Engineer: The target is a bacterial EthD domain-containing protein, and the binder is a 118-residue nanobody.

Target sequence: MRRRSFWIARIGVCEPAELDRFWLQHYCPEVIAVEASRYPSTQGIAATLGDQSEVLPVPIPLDCTDGFNEAYFGRPEMLLNPEARRACSAWAFVDDAAIQRFENDLSRDIKFGRWDERFGHFRTEPLFLGSLKLIVGR

Starting nanobody: EVQLVESGGGVVQPGRSLRLSCAASGFTFSSYYMHWVRQAPGKGLEWIGNINPGGIAYYNPSLKSLVTISRDDSTNTLYLQMNSLRAEDTAIYYCARISLNPGSLSYWGKGTLVTVSS

In silico complex, binder last:
Amino acid sequence: MRRRSFWIARIGVCEPAELDRFWLQHYCPEVIAVEASRYPSTQGIAATLGDQSEVLPVPIPLDCTDGFNEAYFGRPEMLLNPEARRACSAWAFVDDAAIQRFENDLSRDIKFGRWDERFGHFRTEPLFLGSLKLIVGR
Amino acid sequence: EVQLVESGGGVVQPGRSLRLSCAASGFTFSSYYMHWVRQAPGKGLEWIGNINPGGIAYYNPSLKSLVTISRDDSTNTLYLQMNSLRAEDTAIYYCARISLNPGSLSYWGKGTLVTVSS
């Protein structure tokens, strides 16, 4: 039997309801909207791979080193770093005014404890089940 | 060429332990998160856990008391230790190098079958 290699399909949730559950929606709905609009649905990607495809929700570890928005679910300070945002391609499509508002609002809420009041439990969550799916074809 | 080859599957009685191995080649193994995923007959894929380049493992909460993931970077080998096996642990077990970046490729082995039979 030949070794089987899986082709990664698009990992991402195209449904706005799942993407907008991440706390980033409260600070930058613009970048969430960009992510939601850029890619086909997980069902559409699976159809491209054929009827034998599988969809796997993949939890994100707290110390994830891959550069995407939900990787920082428990590290909101990372999204204030422009280098970290640059690795998350959706930010390139968000205008500078929205980014400045996002930075101001998030940095203020971190400084004054409002982020931690609402979302601080994420700082110690070992895993986050976000919007990302892995589509696995046969 | 990235290759992942699982081994160590077979038939085991409930309550016993089993260690699976995954031999990796074709990439810098020590630099990647490595994952274990399983699929029970007639069921969807289930993520078991992963292990980062520093050797810290993360587990599906429903399985964390039953499994241990380790790696040996000197032999490019990923391990899954499973304890107190149950009939519901019957599945094909896959070793995977998964990238969480949207649009990135992941690489999987062919899997190894574990059958827990009373």

What does the site look like?

Analyst: Numbering runs sequentially along each chain, with no antibody scheme. The target offers strands bearing Arg10 to Cys14, Leu56, Leu132 and Leu134, beside a loop that mixes hydrophobic Pro61 and Phe68 with acidic Asp63 and Asp66. Every structure and outcome here is a computed prediction, not a laboratory measurement.

Engineer: With Ser99→Pro in CDR3, is binding to the target tightened or loosened?

Analyst: Tightened, by the look of the prediction, so this mutant becomes the current lead. Either residue only grazes target Asp66, but neighbouring binder Leu100 trades target Val58 for Pro61 and Cys64. Proline restricts the backbone and may hold the loop in a more useful shape.

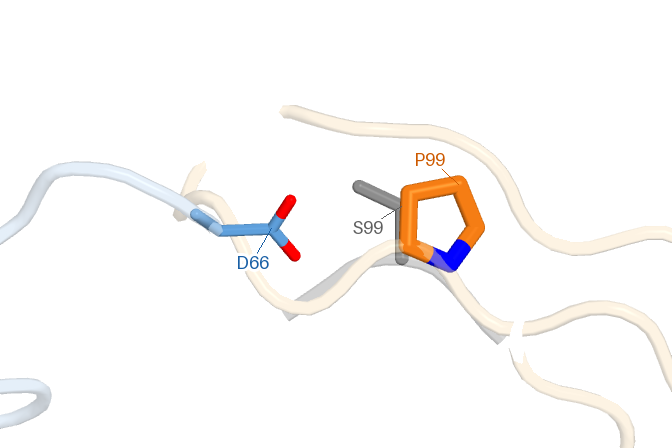
Ser99→Pro near target Asp66, with the old side chain gray, the new one orange and target residues blue. Dashes in these pictures mark polar contacts in a single prediction; only those that persist from model to model count as bonds in the text.

Engineer: Would you expect Asn101→Lys, also in CDR3, to loosen the binder's hold?

Analyst: No, it is predicted to tighten it, and it joins Pro99 in the current lead. Asparagine simply rests against target Asp66. Lysine keeps that contact, hydrogen-bonds to Asp66 through its backbone and reaches the backbone of target Ala87, although binder Leu100 stops packing against Asp66. The longer reach probably helps, and a positive charge may suit this acidic loop.

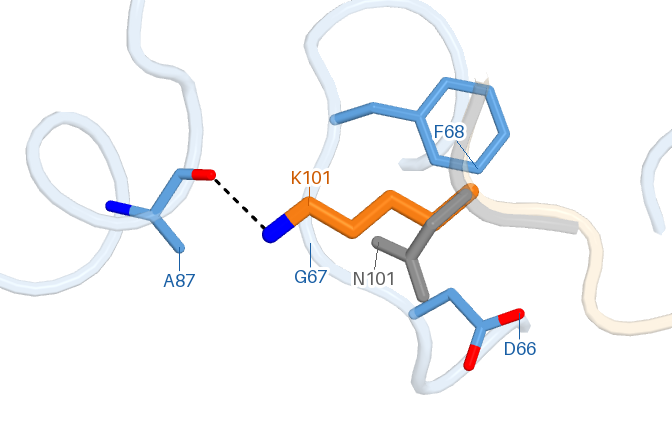
Asn101→Lys with target Asp66, Gly67, Phe68 and Ala87.

Engineer: Is binding diminished in the CDR2 mutant Asn52→His?

Analyst: Yes, greatly diminished in the prediction. Asparagine hydrogen-bonds to target Asp63, whereas histidine lies against target Thr65 instead, and binder Tyr33 also loses its bond to the Asp63 side chain. The larger ring seems to upset a closely fitted polar network.

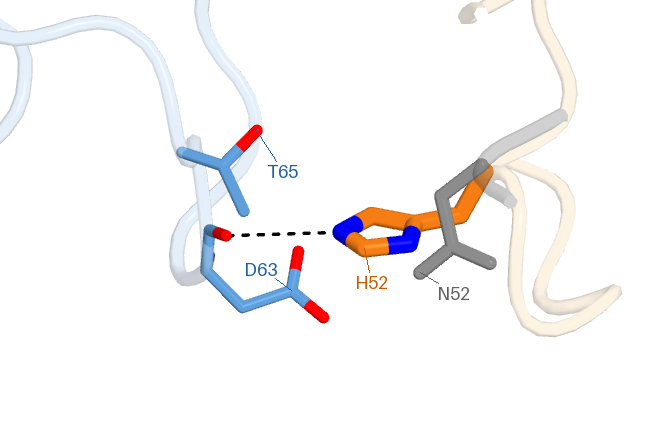
Asn52→His with target Asp63 and Thr65.

Engineer: How would you characterise the impact of Tyr58→Phe, in CDR2, on the bound state?

Analyst: The modelled bound state is strongly destabilised. The ring still meets target Pro61, Pro126 and Leu127, but without the hydroxyl it loses both its hydrogen bond and its packing with target Asp63. That again points to this aspartate as an anchor.

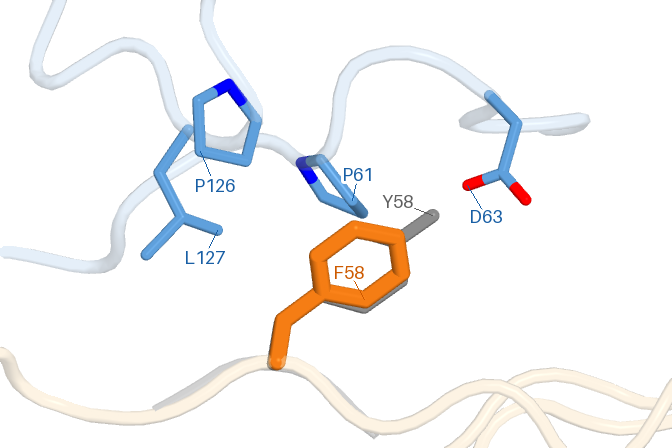
Tyr58→Phe among target Pro61, Asp63, Pro126 and Leu127.

Engineer: Does Tyr107→Asp in CDR3 tighten or loosen binding?

Analyst: It tightens predicted binding, and the current lead now carries Pro99, Lys101 and Asp107. Both side chains only brush target Arg10, so the contacts don't explain the gain. Attraction between the new negative charge and the arginine is one possibility.

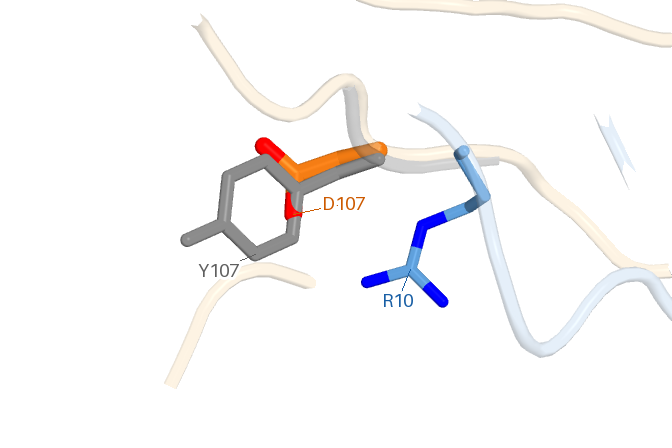
Tyr107→Asp near target Arg10.

Engineer: Would you expect Leu100→Trp in CDR3 to loosen the hold?

Analyst: Yes, the computed hold is looser than the current lead's. Leucine nestles among target Pro61, Cys64, Phe68 and Leu132, with its backbone bonded to Asp66. Tryptophan keeps all that and adds packing on target Ile60 and Asp66. No lost contact accounts for the result, though the bulky ring may fit less comfortably.

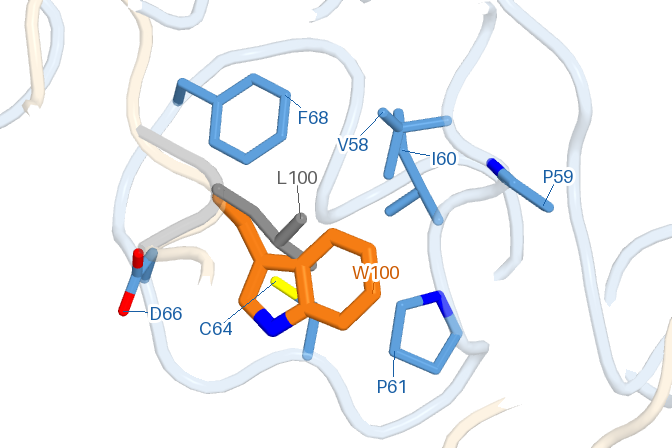
Leu100→Trp with target Ile60, Pro61, Cys64, Asp66 and Phe68.

Engineer: Is binding diminished with Ser104→Phe, further along that loop?

Analyst: Yes, predicted binding is diminished. The backbone hydrogen bond to target Gly12 persists, but the ring finds no packing partner. Binder Leu100 leaves target Phe68 and Leu132 for Asp66, and binder Lys101 loses its backbone bond to Asp66. Although binder Pro102 picks up Leu132, the rearrangement appears costly.

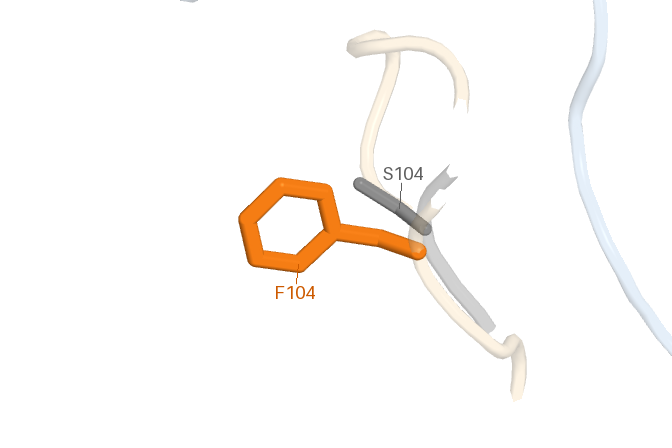
Ser104→Phe, with no target residue close enough to be drawn.

Engineer: What does Gly103→Asp in CDR3 do to the bound state?

Analyst: It is predicted to destabilise it severely. Aspartate keeps glycine's backbone pairing with target Gly12 and adds packing and a hydrogen bond to target Tyr39. However, binder Leu100 parts from target Phe68 and Leu132, and binder Lys101 loses its backbone bond to target Asp66. A side chain here seems to displace its neighbours.

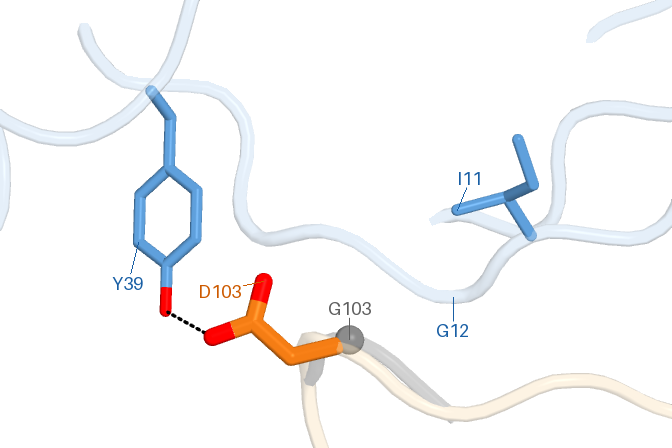
Gly103→Asp with target Ile11, Gly12 and Tyr39.

Engineer: With Gly103→Met, is binding tightened or loosened?

Analyst: Loosened, going by the prediction. Methionine retains the bond to target Gly12 and lies against Val13 and Tyr39, while binder Leu100 gains contact with target Asp66. Yet the backbone bond from binder Lys101 to Asp66 disappears again, suggesting that the trouble goes beyond charge.

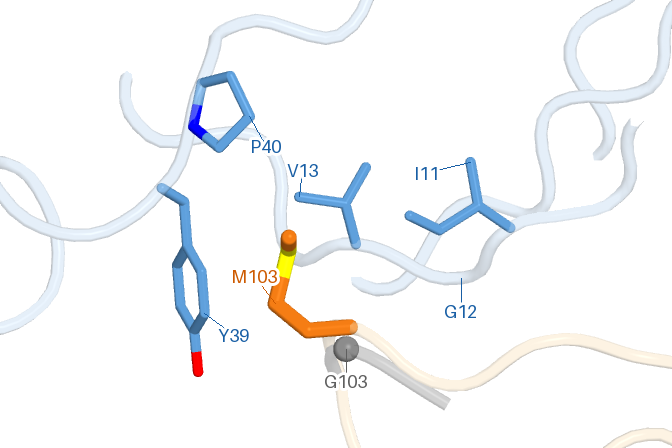
Gly103→Met with target Gly12, Val13, Tyr39 and Pro40.

Engineer: Would you expect Ser106→Glu in CDR3 to loosen the hold?

Analyst: Yes, the modelled hold loosens sharply. Serine's backbone makes two hydrogen bonds with target Arg10. Glutamate keeps only the backbone-to-backbone one, though it packs against target Arg10, Ile11 and Leu134 and bonds to the backbones of Ile11 and Gly12. Partly burying a charge may cost more than those contacts repay.

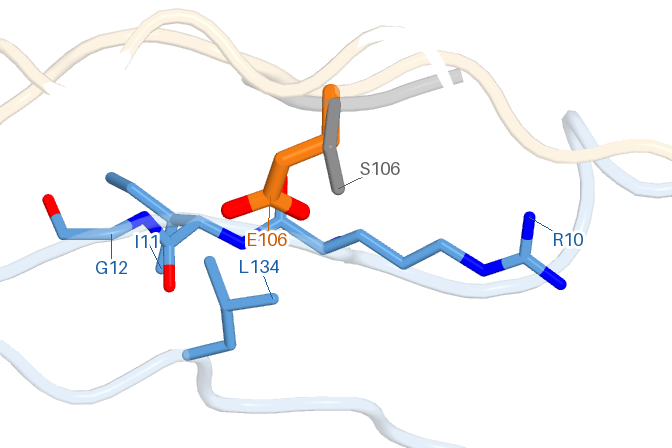
Ser106→Glu with target Arg10, Ile11, Gly12 and Leu134.

Engineer: Is binding diminished in the Leu100→Asn mutant?

Analyst: Yes, it is computed to fall steeply. Asparagine touches target Cys64 and Asp66 and keeps the backbone bond, but gives up leucine's contacts with target Pro61, Phe68 and Leu132. Binder Lys101 also loses target Ala87. A polar amide is probably a poor match for this hydrophobic patch.

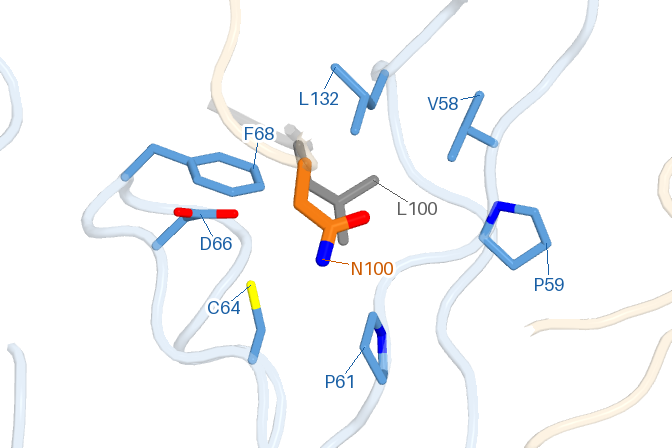
Leu100→Asn with target Pro61, Cys64, Asp66, Phe68 and Leu132.

Engineer: How would you characterise the impact of Pro102→Met in CDR3?

Analyst: The predicted bound state is much less stable. Proline sits against target Cys14, Tyr39 and Phe68, and methionine exchanges Phe68 for Val13. Binder Lys101 loses both its hydrogen bonds, and binder Leu105 comes off target Ile11. Proline's ring likely shapes the loop as well as filling space.

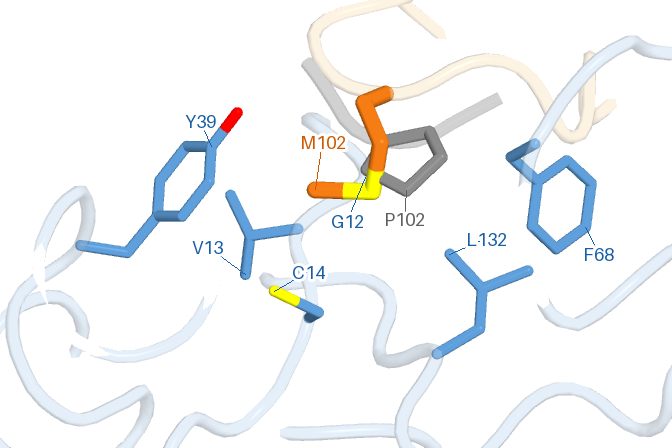
Pro102→Met with target Val13, Cys14, Tyr39 and Phe68.

Engineer: And with Pro102→Tyr, is binding tightened or loosened?

Analyst: Loosened, as modelled. Tyrosine spreads over target Val13, Cys14, Glu35, Tyr39 and Leu132 and hydrogen-bonds to Ser131. That may partly compensate, but proline's contact with target Phe68 is gone, as are both hydrogen bonds from binder Lys101.

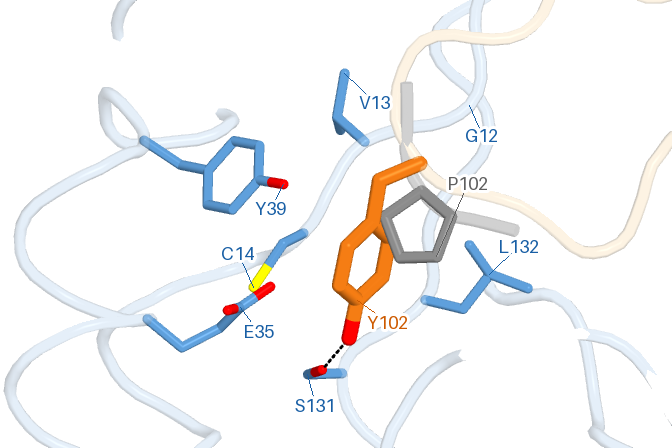
Pro102→Tyr with target Val13, Cys14, Glu35, Tyr39, Ser131 and Leu132.

Engineer: Would you expect Gly103→Gln to loosen the hold?

Analyst: Yes, it is expected to loosen. Glutamine preserves the pairing with target Gly12 and adds contact with Tyr39, but binder Leu100 loses target Phe68 and Leu132. As with aspartate and methionine, binder Lys101 loses its backbone bond to target Asp66, so the loop probably needs glycine's small size or backbone freedom.

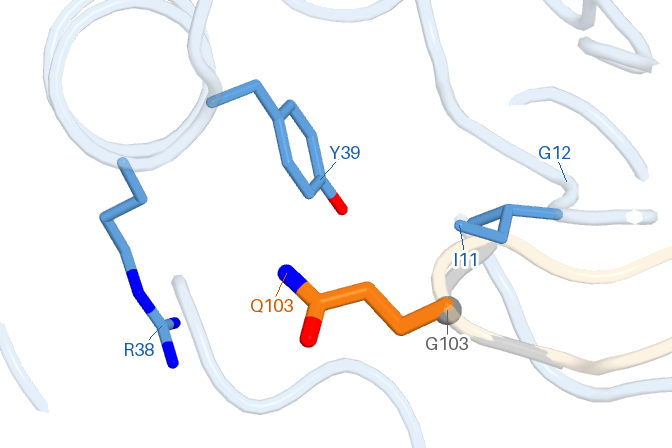
Gly103→Gln with target Ile11, Gly12, Arg38 and Tyr39.

Engineer: Is binding diminished in the Ser106→Gln mutant?

Analyst: No, predicted binding is about the same, and the current lead keeps serine. Glutamine retains both backbone bonds to target Arg10, packs against Arg10, Ile11 and Leu134, and bonds to the Ile11 backbone, while binder Trp108 loses target Leu134. Since glutamine is about glutamate's size, glutamate's penalty more likely comes from its charge or the lost bond than from bulk.

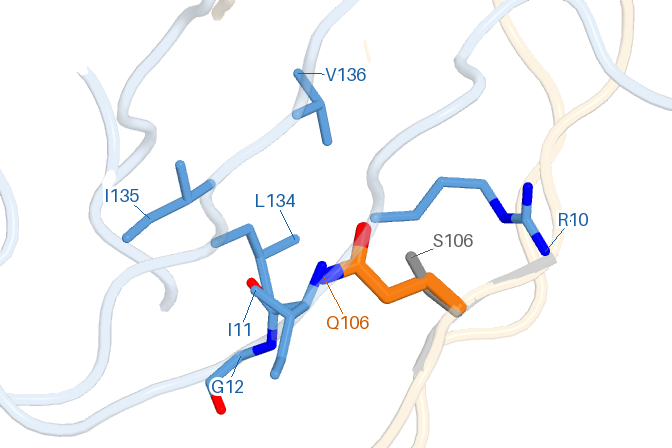
Ser106→Gln with target Arg10, Ile11, Gly12 and Leu134.

Engineer: How does Pro102→Arg affect the bound state?

Analyst: The computed bound state is greatly destabilised. Arginine forms a salt bridge with target Glu35 and touches Val13 and Tyr39, but abandons Cys14 and Phe68. Binder Lys101 also loses its bond to target Ala87. The charge pair apparently cannot replace proline's compact fit.

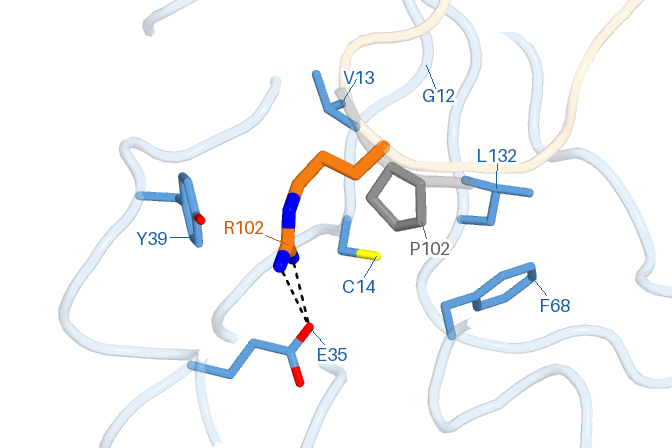
Pro102→Arg with target Val13, Cys14, Glu35, Tyr39 and Phe68.

Engineer: With Pro99→Tyr, is binding tightened or loosened?

Analyst: Loosened, according to the prediction. Tyrosine only skims target Asp66, just as proline and serine do, so direct contacts offer no explanation. The preference for proline over both is consistent with a role in setting the loop's shape.

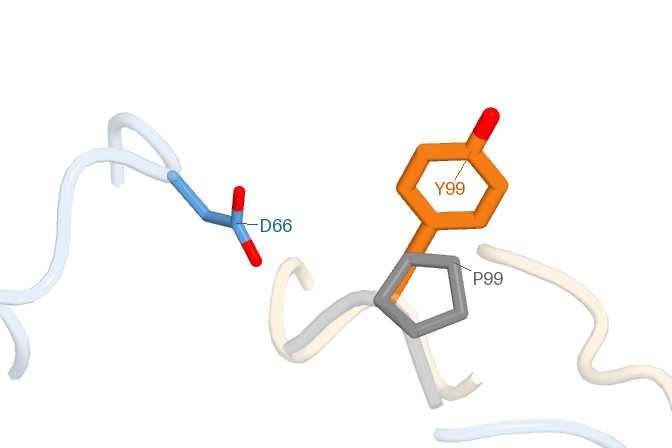
Pro99→Tyr near target Asp66.

Engineer: Which design comes out best overall?

Analyst: The one carrying Ser99→Pro/Asn101→Lys/Tyr107→Asp. It is predicted to bind far better than the starting nanobody, and its interface is modelled with confidence.

Its sequence: EVQLVESGGGVVQPGRSLRLSCAASGFTFSSYYMHWVRQAPGKGLEWIGNINPGGIAYYNPSLKSLVTISRDDSTNTLYLQMNSLRAEDTAIYYCARIPLKPGSLSDWGKGTLVTVSS

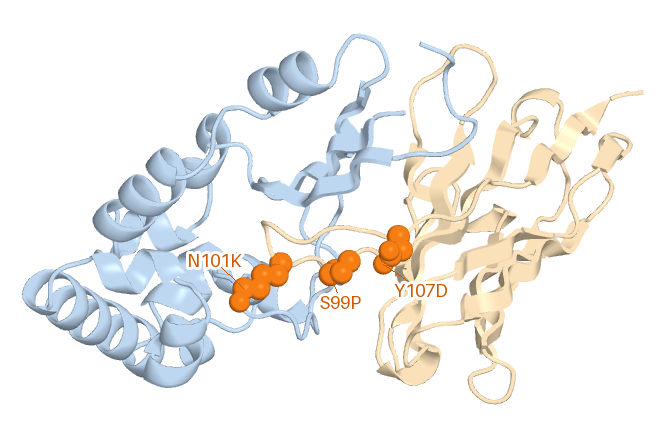
The whole final complex, with the target pale blue, the binder pale orange and the side chains that differ from the start as orange spheres.

Engineer: So what does this target want from a binder?

Analyst: The predictions favour hydrogen-bond donors around target Asp63, supplied by binder Tyr33, Asn52 and Tyr58. In CDR3 they favour proline at 99, a medium-sized hydrophobic leucine at 100, lysine at 101 reaching target Asp66 and Ala87, and proline at 102 against target Cys14, Tyr39 and Phe68. Binder Gly103, Ser104 and Ser106 bond through their backbones to the target strand at Gly12 and Arg10. Small residues suit that stretch, though 106 tolerates glutamine, and aspartate is preferred to tyrosine at 107.

The binder's framework also contributes in the model, although no mutant tests it. Val37, Leu45, Trp47, Tyr94 and Trp108 cover a largely hydrophobic surface, and Gln39 bonds to target Glu54 and Arg138.

The predictions argue against disturbing the donors to target Asp63, putting a bulky or polar residue at binder position 100, replacing either of those prolines or Gly103, and placing a large ring at 104 or a negative charge at 106. Extra contacts at one position tend not to pay when its neighbours lose theirs.